ThiS is a small sulfur-carrier protein of thiamine biosynthesis, and the target here was an archaeal version. The site comprised a patch of strands, the adjoining loops and the C-terminal tail, and the binder was an antibody Fv.

Target sequence: MVLVRRIGSQESQKYELSEGARIIDLLEKTEFNTETVVVRQNGKIVPEEEQLEDGDELELIPVVSGG

Starting Fv: VH: QVQLVQSGAEVKKPGSSVKVSCKASGYDSTIYLLNWVRQAPGQGLEWIGQILLKSLRTNYNAKFQGRVTITVDKSTTTAYMELSSLRSEDTAVYFCAGLVVSDDTPPQYYWGQGTTVTVSS VL: DIQMTQSPSSLSASVGDRVTITCKASQDISDYLAWYQQKPGKAPKFLIYYASIRQWGVPDRFSGSGSGTDFTLTISSLQPEDFATYFCQQSYSAPLTFGQGTKLEIK

Here is the predicted structure of the unmutated complex.
Amino acid sequence: MVLVRRIGSQESQKYELSEGARIIDLLEKTEFNTETVVVRQNGKIVPEEEQLEDGDELELIPVVSGG
Amino acid sequence: QVQLVQSGAEVKKPGSSVKVSCKASGYDSTIYLLNWVRQAPGQGLEWIGQILLKSLRTNYNAKFQGRVTITVDKSTTTAYMELSSLRSEDTAVYFCAGLVVSDDTPPQYYWGQGTTVTVSS
Amino acid sequence: DIQMTQSPSSLSASVGDRVTITCKASQDISDYLAWYQQKPGKAPKFLIYYASIRQWGVPDRFSGSGSGTDFTLTISSLQPEDFATYFCQQSYSAPLTFGQGTKLEIK
């Protein structure tokens, strides 16, 4: 289970983990384009190839609009 | 601290081209997005285009499509905006502006000092 | 293209006043809105992004609010250095577009 919040949002969303899931796999379930978002995993900027761990907190920072 | 330093003022004739540089300096923070914006005398701000530094993908305002090229030389950390087929209405101050995202800090947006481009006959 | 309309176009105020500037988008832009401050002869300075997040180093008397089409920049107690022109900008959809500006003058 990971928590995901877009910067500026007041609410986090919970996502269930698949075995071996990476940030890029999680992003495919969101409205965000991997080319236009920067991800902080537990406060650290990481590449989207980074593996997810149970209890992770992700902050998504769109660098351009998703629209 | 990131600074965006732009090339100096230019005076150009109609029909020519101008290439403005924008160099990131300071420290090891990463710029993820660079925009080019201009401001004509006594007027508001106008977006020219952007480059996503992760993919090097560009996105241009349709008003400038075909006349503008935005590039980055990663070896020197320098971005360029080239505008061709200049007209007198292209006279403006041209700004670069970059978005920096760092660990555990709010995103920071920095503007270059501006480059005055004057197009006259 | 998304049109951004600011109100008022100009405003006179005294030091210590509470000032409110509004920005209206021609369509829903969620919270993809920024506020900038620009003084004559200077580059703009980034104040607020995502409608309500203050950039690091910006005094807490500046605040932003809104979502969708209607947005507000508030200066809670105006200081002498706050006399400038303020712009909103949407980053929801290209082309990125700016409001026409609100000039804040000393009364």
């Amino acid at each position: 289970m990971v928590l995901v919040r877009r910067i500026g949002s007041q609410e986090s969303q919970k996502y269930e983990l698949s075995e071996g899931a990476r940030i890029i796999d999680l992003l495919e379930k969101t409205e965000f384009n991997t080319e236009t978002v920067v991800v902080r995993q537990n406060g650290k900027i990481v590449p989207e190839e980074e593996q997810l761990e149970d209890g992770d907190e992700l902050e998504l920072i769109p660098v351009v609009s998703g629209g | 601290q990131v600074q965006l330093v732009q090339s100096g003022a230019e005076v150009k004739k109609p029909g020519s081209s101008v290439k403005v540089s924008c160099k990131a300096s300071g420290y090891d923070s990463t710029i993820y997005l660079l925009n080019w914006v201009r401001q004509a005398p006594g007027q508001g701000l106008e977006w020219i285009g952007q480059i996503l530094l992760k993919s090097l993908r560009t996105n241009y305002n349709a008003k400038f499509q075909g006349r503008v090229t935005i590039t980055v030389d990663k070896s020197t950390t320098t971005a360029y905006m080239e505008l061709s087929s200049l007209r007198s209405e292209d006279t403006a101050v041209y700004f670069c502006a970059g978005l920096v995202v760092s660990d555990d800090t709010p995103p920071q947006y920095y503007w270059g000092q501006g480059t005055t481009v004057t197009v006259s006959s | 293209d998304i049109q951004m309309t600011q109100s008022p176009s100009s405003l006179s105020a005294s030091v210590g006043d509470r000032v409110t500037i509004t920005c209206k988008a021609s369509q829903d832009i969620s919270d993809y809105l920024a506020w900038y401050q620009q003084k004559p002869g200077k580059a703009p300075k980034f104040l607020i992004y995502y409608a309500s997040i203050r950039q690091w180093g910006v005094p807490d008397r500046f605040s932003g609010s809104g979502s969708g089409t209607d947005f507000t920049l508030t200066i809670s107690s105006l200081q002498p250095e706050d006399f400038a022109t303020y712009f909103c900008q949407q980053s929801y959809s290209a082309p990125l577009t700016f409001g026409q500006g609100t000039k804040l003058e000393i009364k």

All structures and binding effects described here came from prediction rather than measurement. Binder residues carry H: or L: for the heavy or light chain, and target residues have no prefix. Numbering is sequential along each chain and follows no antibody scheme.

At the start, the heavy-chain CDRs lay against the target's V38, R40, G43 to I45 and I61, and also reached E35, V63 and V64. The light chain met R6, I7, P62 and the tail from S65 onward. Each variant was made from, and compared with, the best design so far, called the incumbent.

## Variant 1

With heavy-chain D to T at position 103 and D to F at position 104, predicted binding went down. In CDR-H3, H:D103 had packed on K44 and hydrogen-bonded to the I45 backbone, while H:D104 made a backbone hydrogen bond with G43. The variant had no reliable pose. Removing two acids beside a lysine may have been costly, and the starting design stayed.

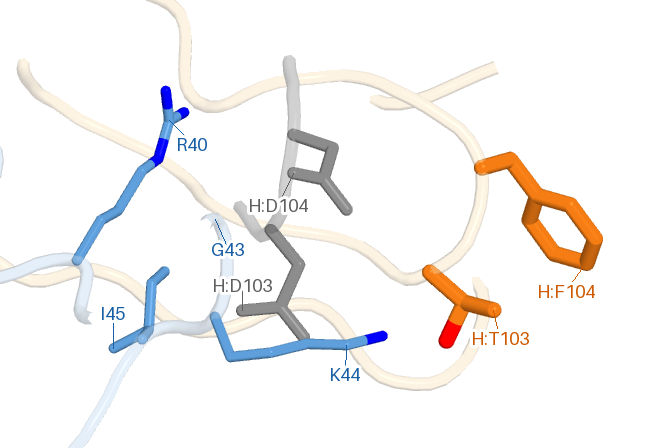
H:D103T and H:D104F laid onto the earlier pose near R40, G43, K44 and I45, with old side chains gray, new ones orange and target residues blue. Here and below, any dashes link polar atoms that lie close in one sampled model; the text goes by what most predictions agree on, which may be fewer bonds.

## Variant 2

Following light-chain Y to E at position 50 and Y to R at position 92, the complex showed impaired predicted binding. L:Y50 in CDR-L2 had packed on I7 and P62 and bonded to the P62 backbone, and L:Y92 in CDR-L3 had engaged S65 and G67. Charges plausibly suited these uncharged partners less than rings did, but the pose was too uncertain to tell. Neither mutation was kept.

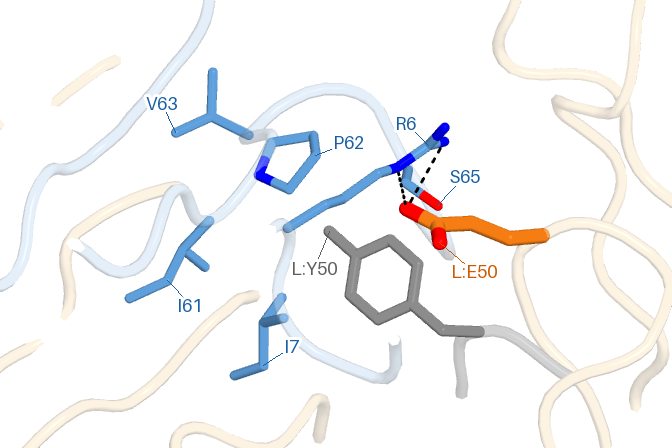
L:Y50E with target R6, I7, I61, P62, V63 and S65.

## Variant 3

The variant with light-chain S to K at position 91 was, as modelled, a stronger binder and became the incumbent. This CDR-L3 residue kept one of its two hydrogen bonds to S65, while H:L33 lost its packing on V63 and L:Y32 lost P62. These contacts did not explain the gain.

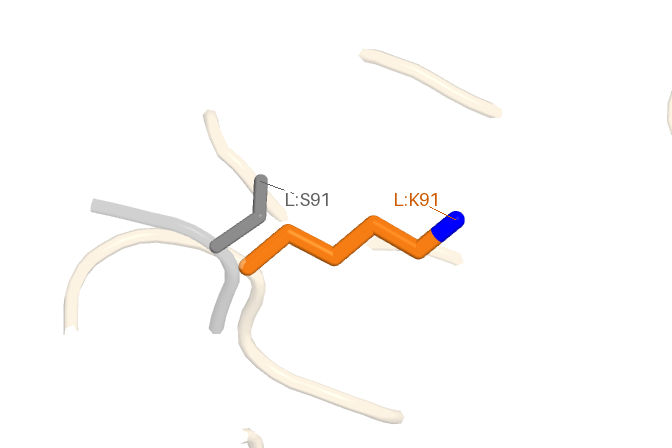
L:S91K, with no target residue close enough to be drawn.

## Variant 4

Light-chain Y to K at position 32 and Y to L at position 92 pushed predicted binding downward. L:Y32 in CDR-L1 had packed on S65, and L:Y92 had bonded to it through its backbone. Neither replacement held a steady contact. H:V101 also lost V38 and L:Y50 lost I7, suggesting a wider loosening. The pair was dropped.

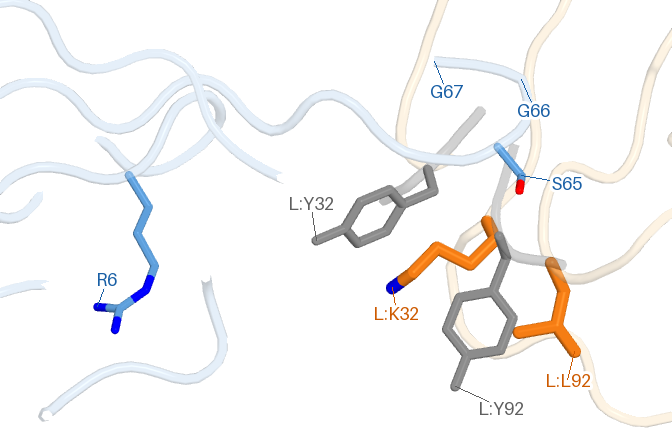
L:Y92L and L:Y32K with target R6, S65, G66 and G67.

## Variant 5

The mutations were heavy-chain R to K at position 57 and light-chain Y to F at position 92, and the modelled hold was neither tighter nor looser. In CDR-H2, lysine preserved arginine's salt bridge with E35, as another long, positive side chain could. L:F92 only grazed S65 and G66, without the earlier hydrogen bond, and H:P107 lost its contact with I61. The incumbent stood.

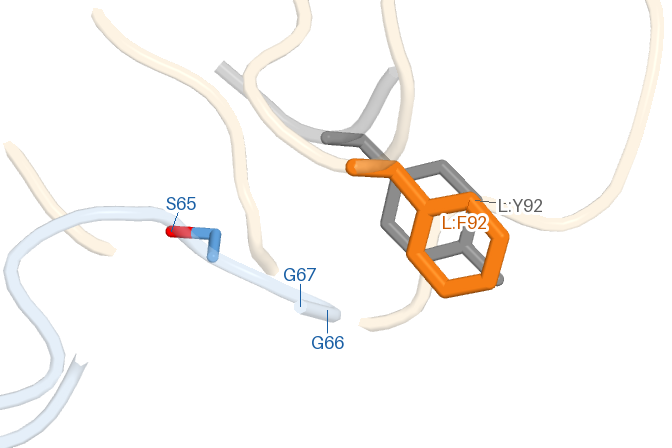
L:Y92F with target S65, G66 and G67.

## Variant 6

With heavy-chain R to T at position 57 alone, predicted binding fell sharply. Short, neutral threonine scarcely reached E35, and new packing of H:L52 on T36 did not compensate. The lost salt bridge was the likely cause, and arginine stayed.

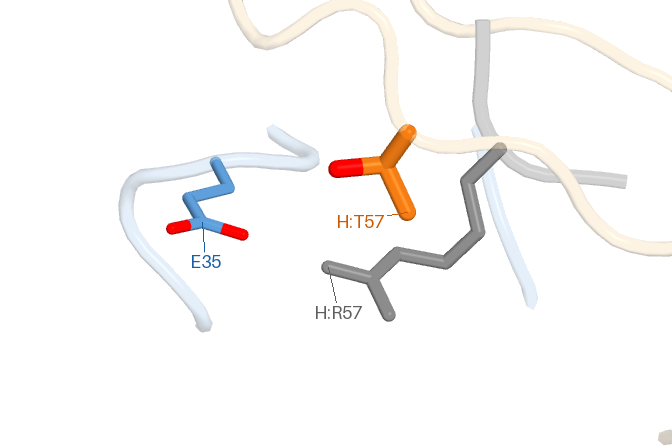
H:R57T with target E35.

## Variant 7

Following heavy-chain R to Y at position 57 and light-chain Y to L at position 32, computed binding was greatly impaired. No dependable pose emerged. Tyrosine could not supply the charge that had paired with E35, but the ring that had packed on S65 was gone too, so the blame could not be divided. Both were discarded.

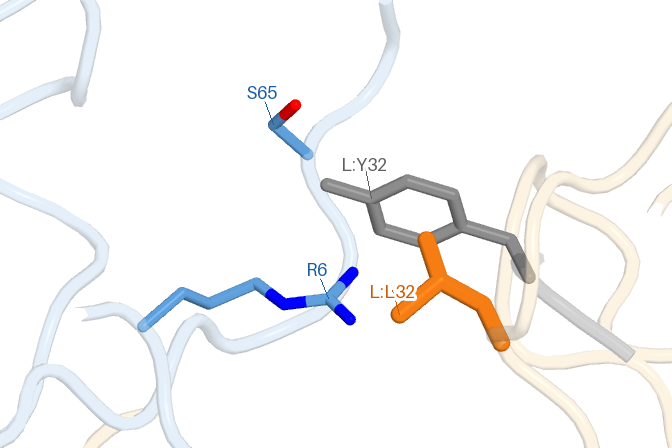
L:Y32L with target R6 and S65.

## Variant 8

The variant combining heavy-chain V to I at position 101 with light-chain A to T at position 94 was predicted to bind more strongly. H:I101 in CDR-H3 packed on V38, I45 and I61, just as valine had, and its extra carbon may have filled that hydrophobic patch better. Position 94 in CDR-L3 had no steady target contact before or after. Neither was tested alone, and both were carried forward.

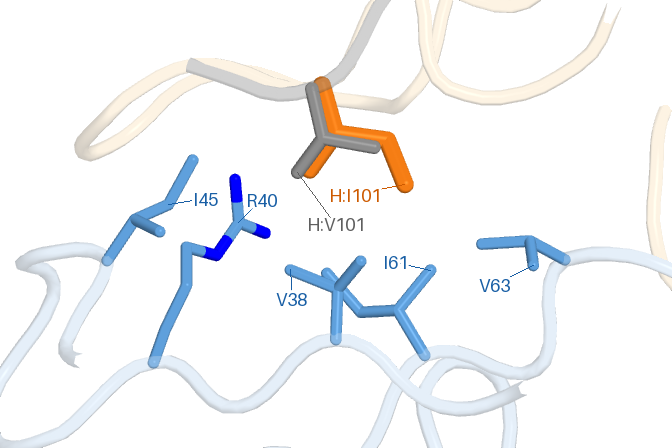
H:V101I with target V38, R40, I45, I61 and V63.

## Variant 9

Heavy-chain Y to I at position 32 and S to R at position 102 moved predicted binding downward. H:Y32 in CDR-H1 had spanned V38 and V63, whereas isoleucine reached only V63. H:R102 kept the backbone hydrogen bond to R40 but put a positive charge near it. Either lost packing or repulsion could have been responsible, and the variant was set aside.

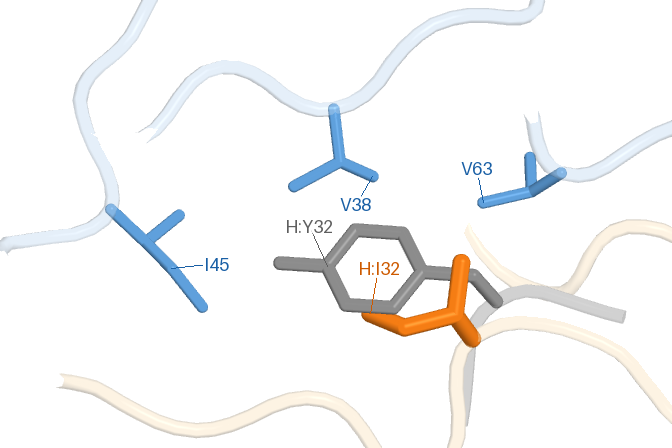
H:Y32I with target V38, I45 and V63.

## Variant 10

The mutation was heavy-chain T to S at position 105, and the computed hold was about the same. This CDR-H3 residue bonded to R40 through its backbone in both forms, so threonine's methyl group seemed dispensable. The incumbent was retained.

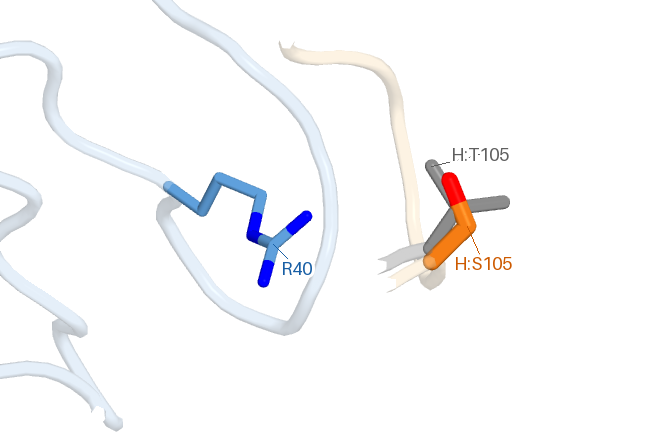
H:T105S with target R40.

## Variant 11

With heavy-chain D to S at position 103 and light-chain I to N at position 53, predicted binding dropped steeply. H:D103 had engaged K44 and the I45 backbone, and L:I53 in CDR-L2 had packed on G8. As in variant 1, replacing H:D103 coincided with an unreliable pose, which hinted at a role for the aspartate without isolating it. The pair was rejected.

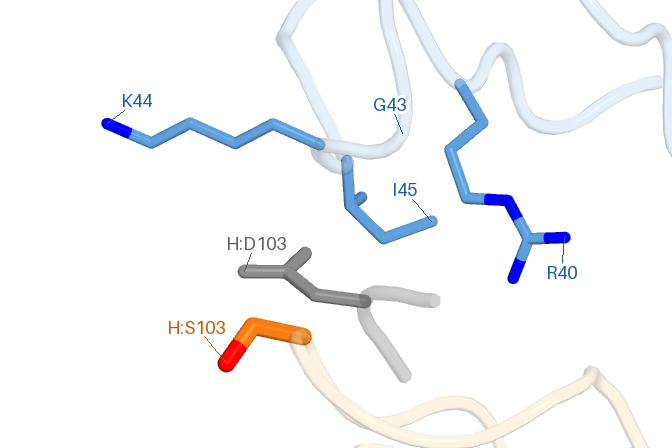
H:D103S with target R40, G43, K44 and I45.

## Variant 12

Following heavy-chain L to T at position 33 and light-chain R to K at position 54, the complex showed improved predicted binding. H:L33 in CDR-H1 had only brushed V63 and V64, whereas threonine hydrogen-bonded to the V63 backbone. H:Q50 gained packing and a backbone-directed hydrogen bond at V64, and H:P107 gained packing on G67. A smaller, polar residue may have let the tail settle closer. Position 54 in CDR-L2 made no steady contact in either form, though an indirect effect remained possible. Both entered the incumbent.

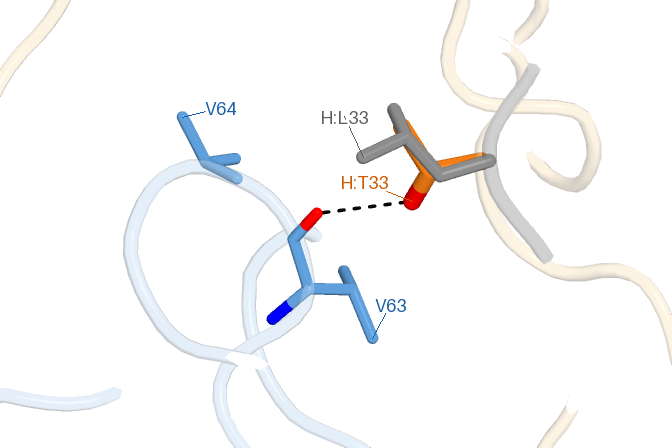
H:L33T with target V63 and V64.

## Variant 13

The variant with heavy-chain T to S at position 105 and light-chain K to L at position 91 was, in the model, a weaker binder. H:S105 kept the bond to R40. L:K91 had by then been packing on S65, while leucine instead made a backbone hydrogen bond with G66. H:Q50 lost its packing on V64, and both H:P107 and L:Y50 lost contacts with G67. Given variant 10, leucine was the likelier cause. Neither was adopted.

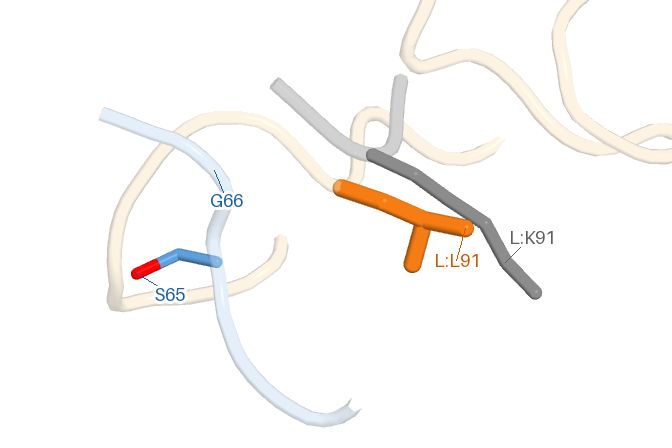
L:K91L with target S65 and G66.

## Variant 14

Heavy-chain S to T at position 102 and T to S at position 105 left predicted binding essentially where it was. Both residues still bonded to R40 through their backbones, which probably explained why exchanging small hydroxyl side chains mattered little. The incumbent remained.

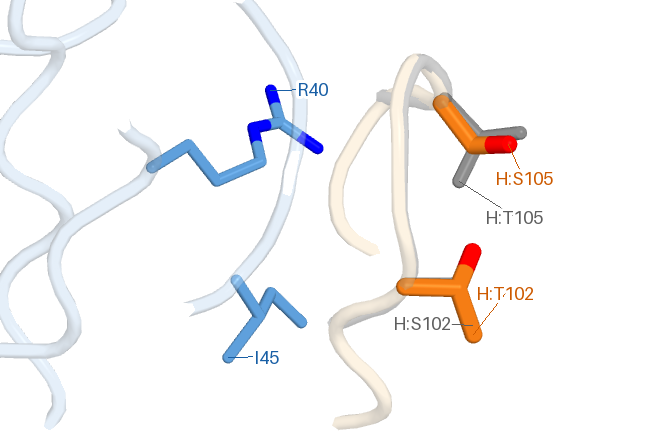
H:S102T and H:T105S with target R40 and I45.

## Variant 15

The mutation was heavy-chain D to T at position 28, and the modelled hold was much as before. Neither side chain at this CDR-H1 position touched the target steadily, consistent with a site outside the interface. It was not carried forward.

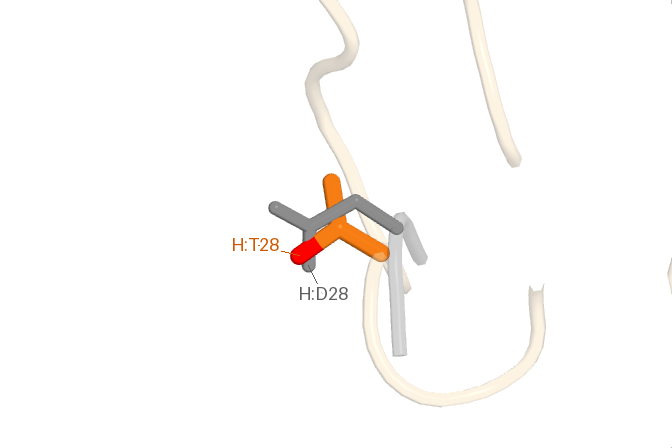
H:D28T, with no target residue close enough to be drawn.

## Variant 16

With light-chain K to L at position 91 alone, predicted binding declined, supporting the reading of variant 13. Packing on S65 again gave way to a backbone bond with G66, and L:Y92 gained one with G67. However, H:Q50 lost both contacts with V64, and H:P107 lost G67. Leucine apparently drew the tail into a less favorable arrangement, so lysine stayed.

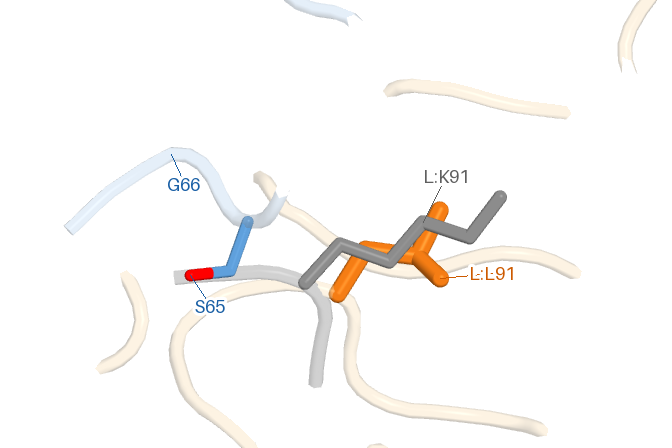
L:K91L with target S65 and G66.

## Variant 17

Following heavy-chain R to S at position 57 and I to V at position 101, computed binding was impaired. H:S57 lost steady contact with the target, and with it the E35 salt bridge. H:V101 packed on I45 and I61, where isoleucine had been touching V38 and I61. Packing on G67 passed from H:P107 to L:K91. The missing charge fitted variant 6, though valine's share was unresolved, and neither mutation was kept.

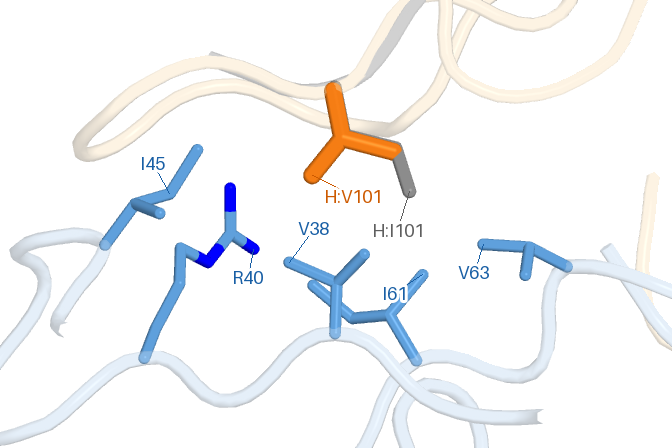
H:I101V with target V38, R40, I45, I61 and V63.

## Variant 18

The variant with heavy-chain Y to S at position 32 and P to A at position 107 was predicted to be a far weaker binder. H:S32 kept V63 but lost V38, as isoleucine had. In CDR-H3, H:P107 had packed on I7 and G67, while alanine only skimmed I7 and R40. H:Q50 lost V64 and L:Y32 lost R6, although L:Y50 gained P62. Shrinking two packing residues probably unsettled the interface, and the incumbent held.

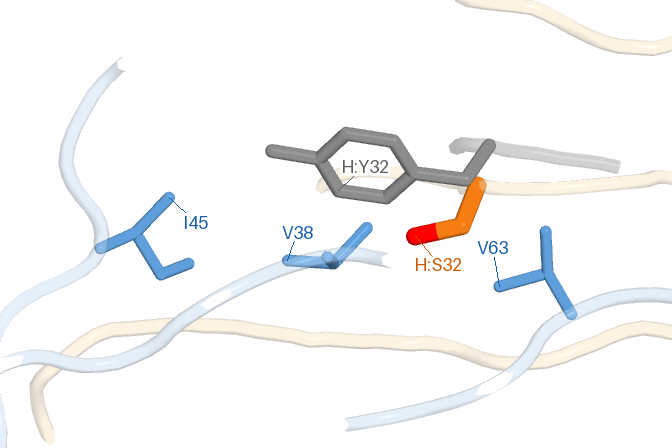
H:Y32S with target V38, I45 and V63.

## What the target wanted

The best design was variant 12, carrying H:L33T, H:V101I, L:R54K, L:S91K and L:A94T. It was predicted to bind far better than the start, with moderate confidence in its interface.

Final Fv: VH: QVQLVQSGAEVKKPGSSVKVSCKASGYDSTIYTLNWVRQAPGQGLEWIGQILLKSLRTNYNAKFQGRVTITVDKSTTTAYMELSSLRSEDTAVYFCAGLVISDDTPPQYYWGQGTTVTVSS VL: DIQMTQSPSSLSASVGDRVTITCKASQDISDYLAWYQQKPGKAPKFLIYYASIKQWGVPDRFSGSGSGTDFTLTISSLQPEDFATYFCQQKYSTPLTFGQGTKLEIK

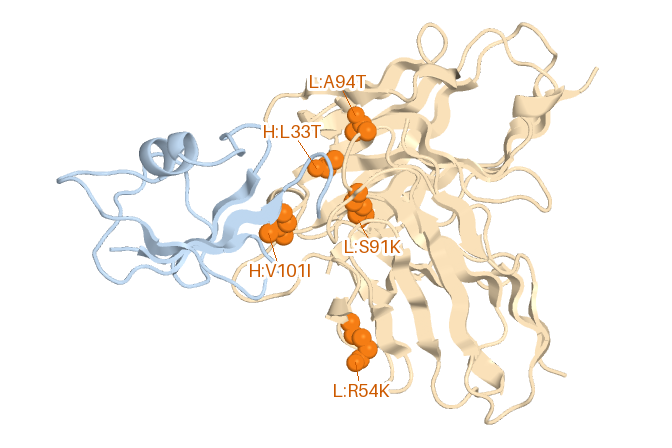
The final complex, with the target pale blue, the binder pale orange and side chains that differ from the start as orange spheres.

The predictions favored a long, positive side chain at H:57 to pair with E35, and this had direct support from a single mutation. At L:91, lysine beat both serine and leucine in single mutations, although its chemical role was unclear.

The remaining preferences rested on paired mutations or modelled contacts. The hydrophobic surface around V38, I61 and V63 appeared to suit isoleucine at H:101 and an aromatic ring at H:32. The tail backbone at V63 and V64 suited polar partners, H:T33 and H:Q50. Acidic H:D103 and H:D104 complemented K44, the latter through a salt bridge in the final model. R40 was held by backbone atoms at H:102 and H:105, where serine and threonine both served. Around R6 to G8, L:D31 supplied a salt bridge, while L:Y32, L:Y50, L:I53 and H:P107 supplied packing.

The predictions argued against neutralizing H:57, removing the CDR-H3 acids, shrinking H:Y32 and H:P107, or replacing the contacting light-chain tyrosines with charged or aliphatic residues. They also cautioned against gaining backbone bonds at the tail's tip at the expense of the heavy chain's contacts with V64 and G67.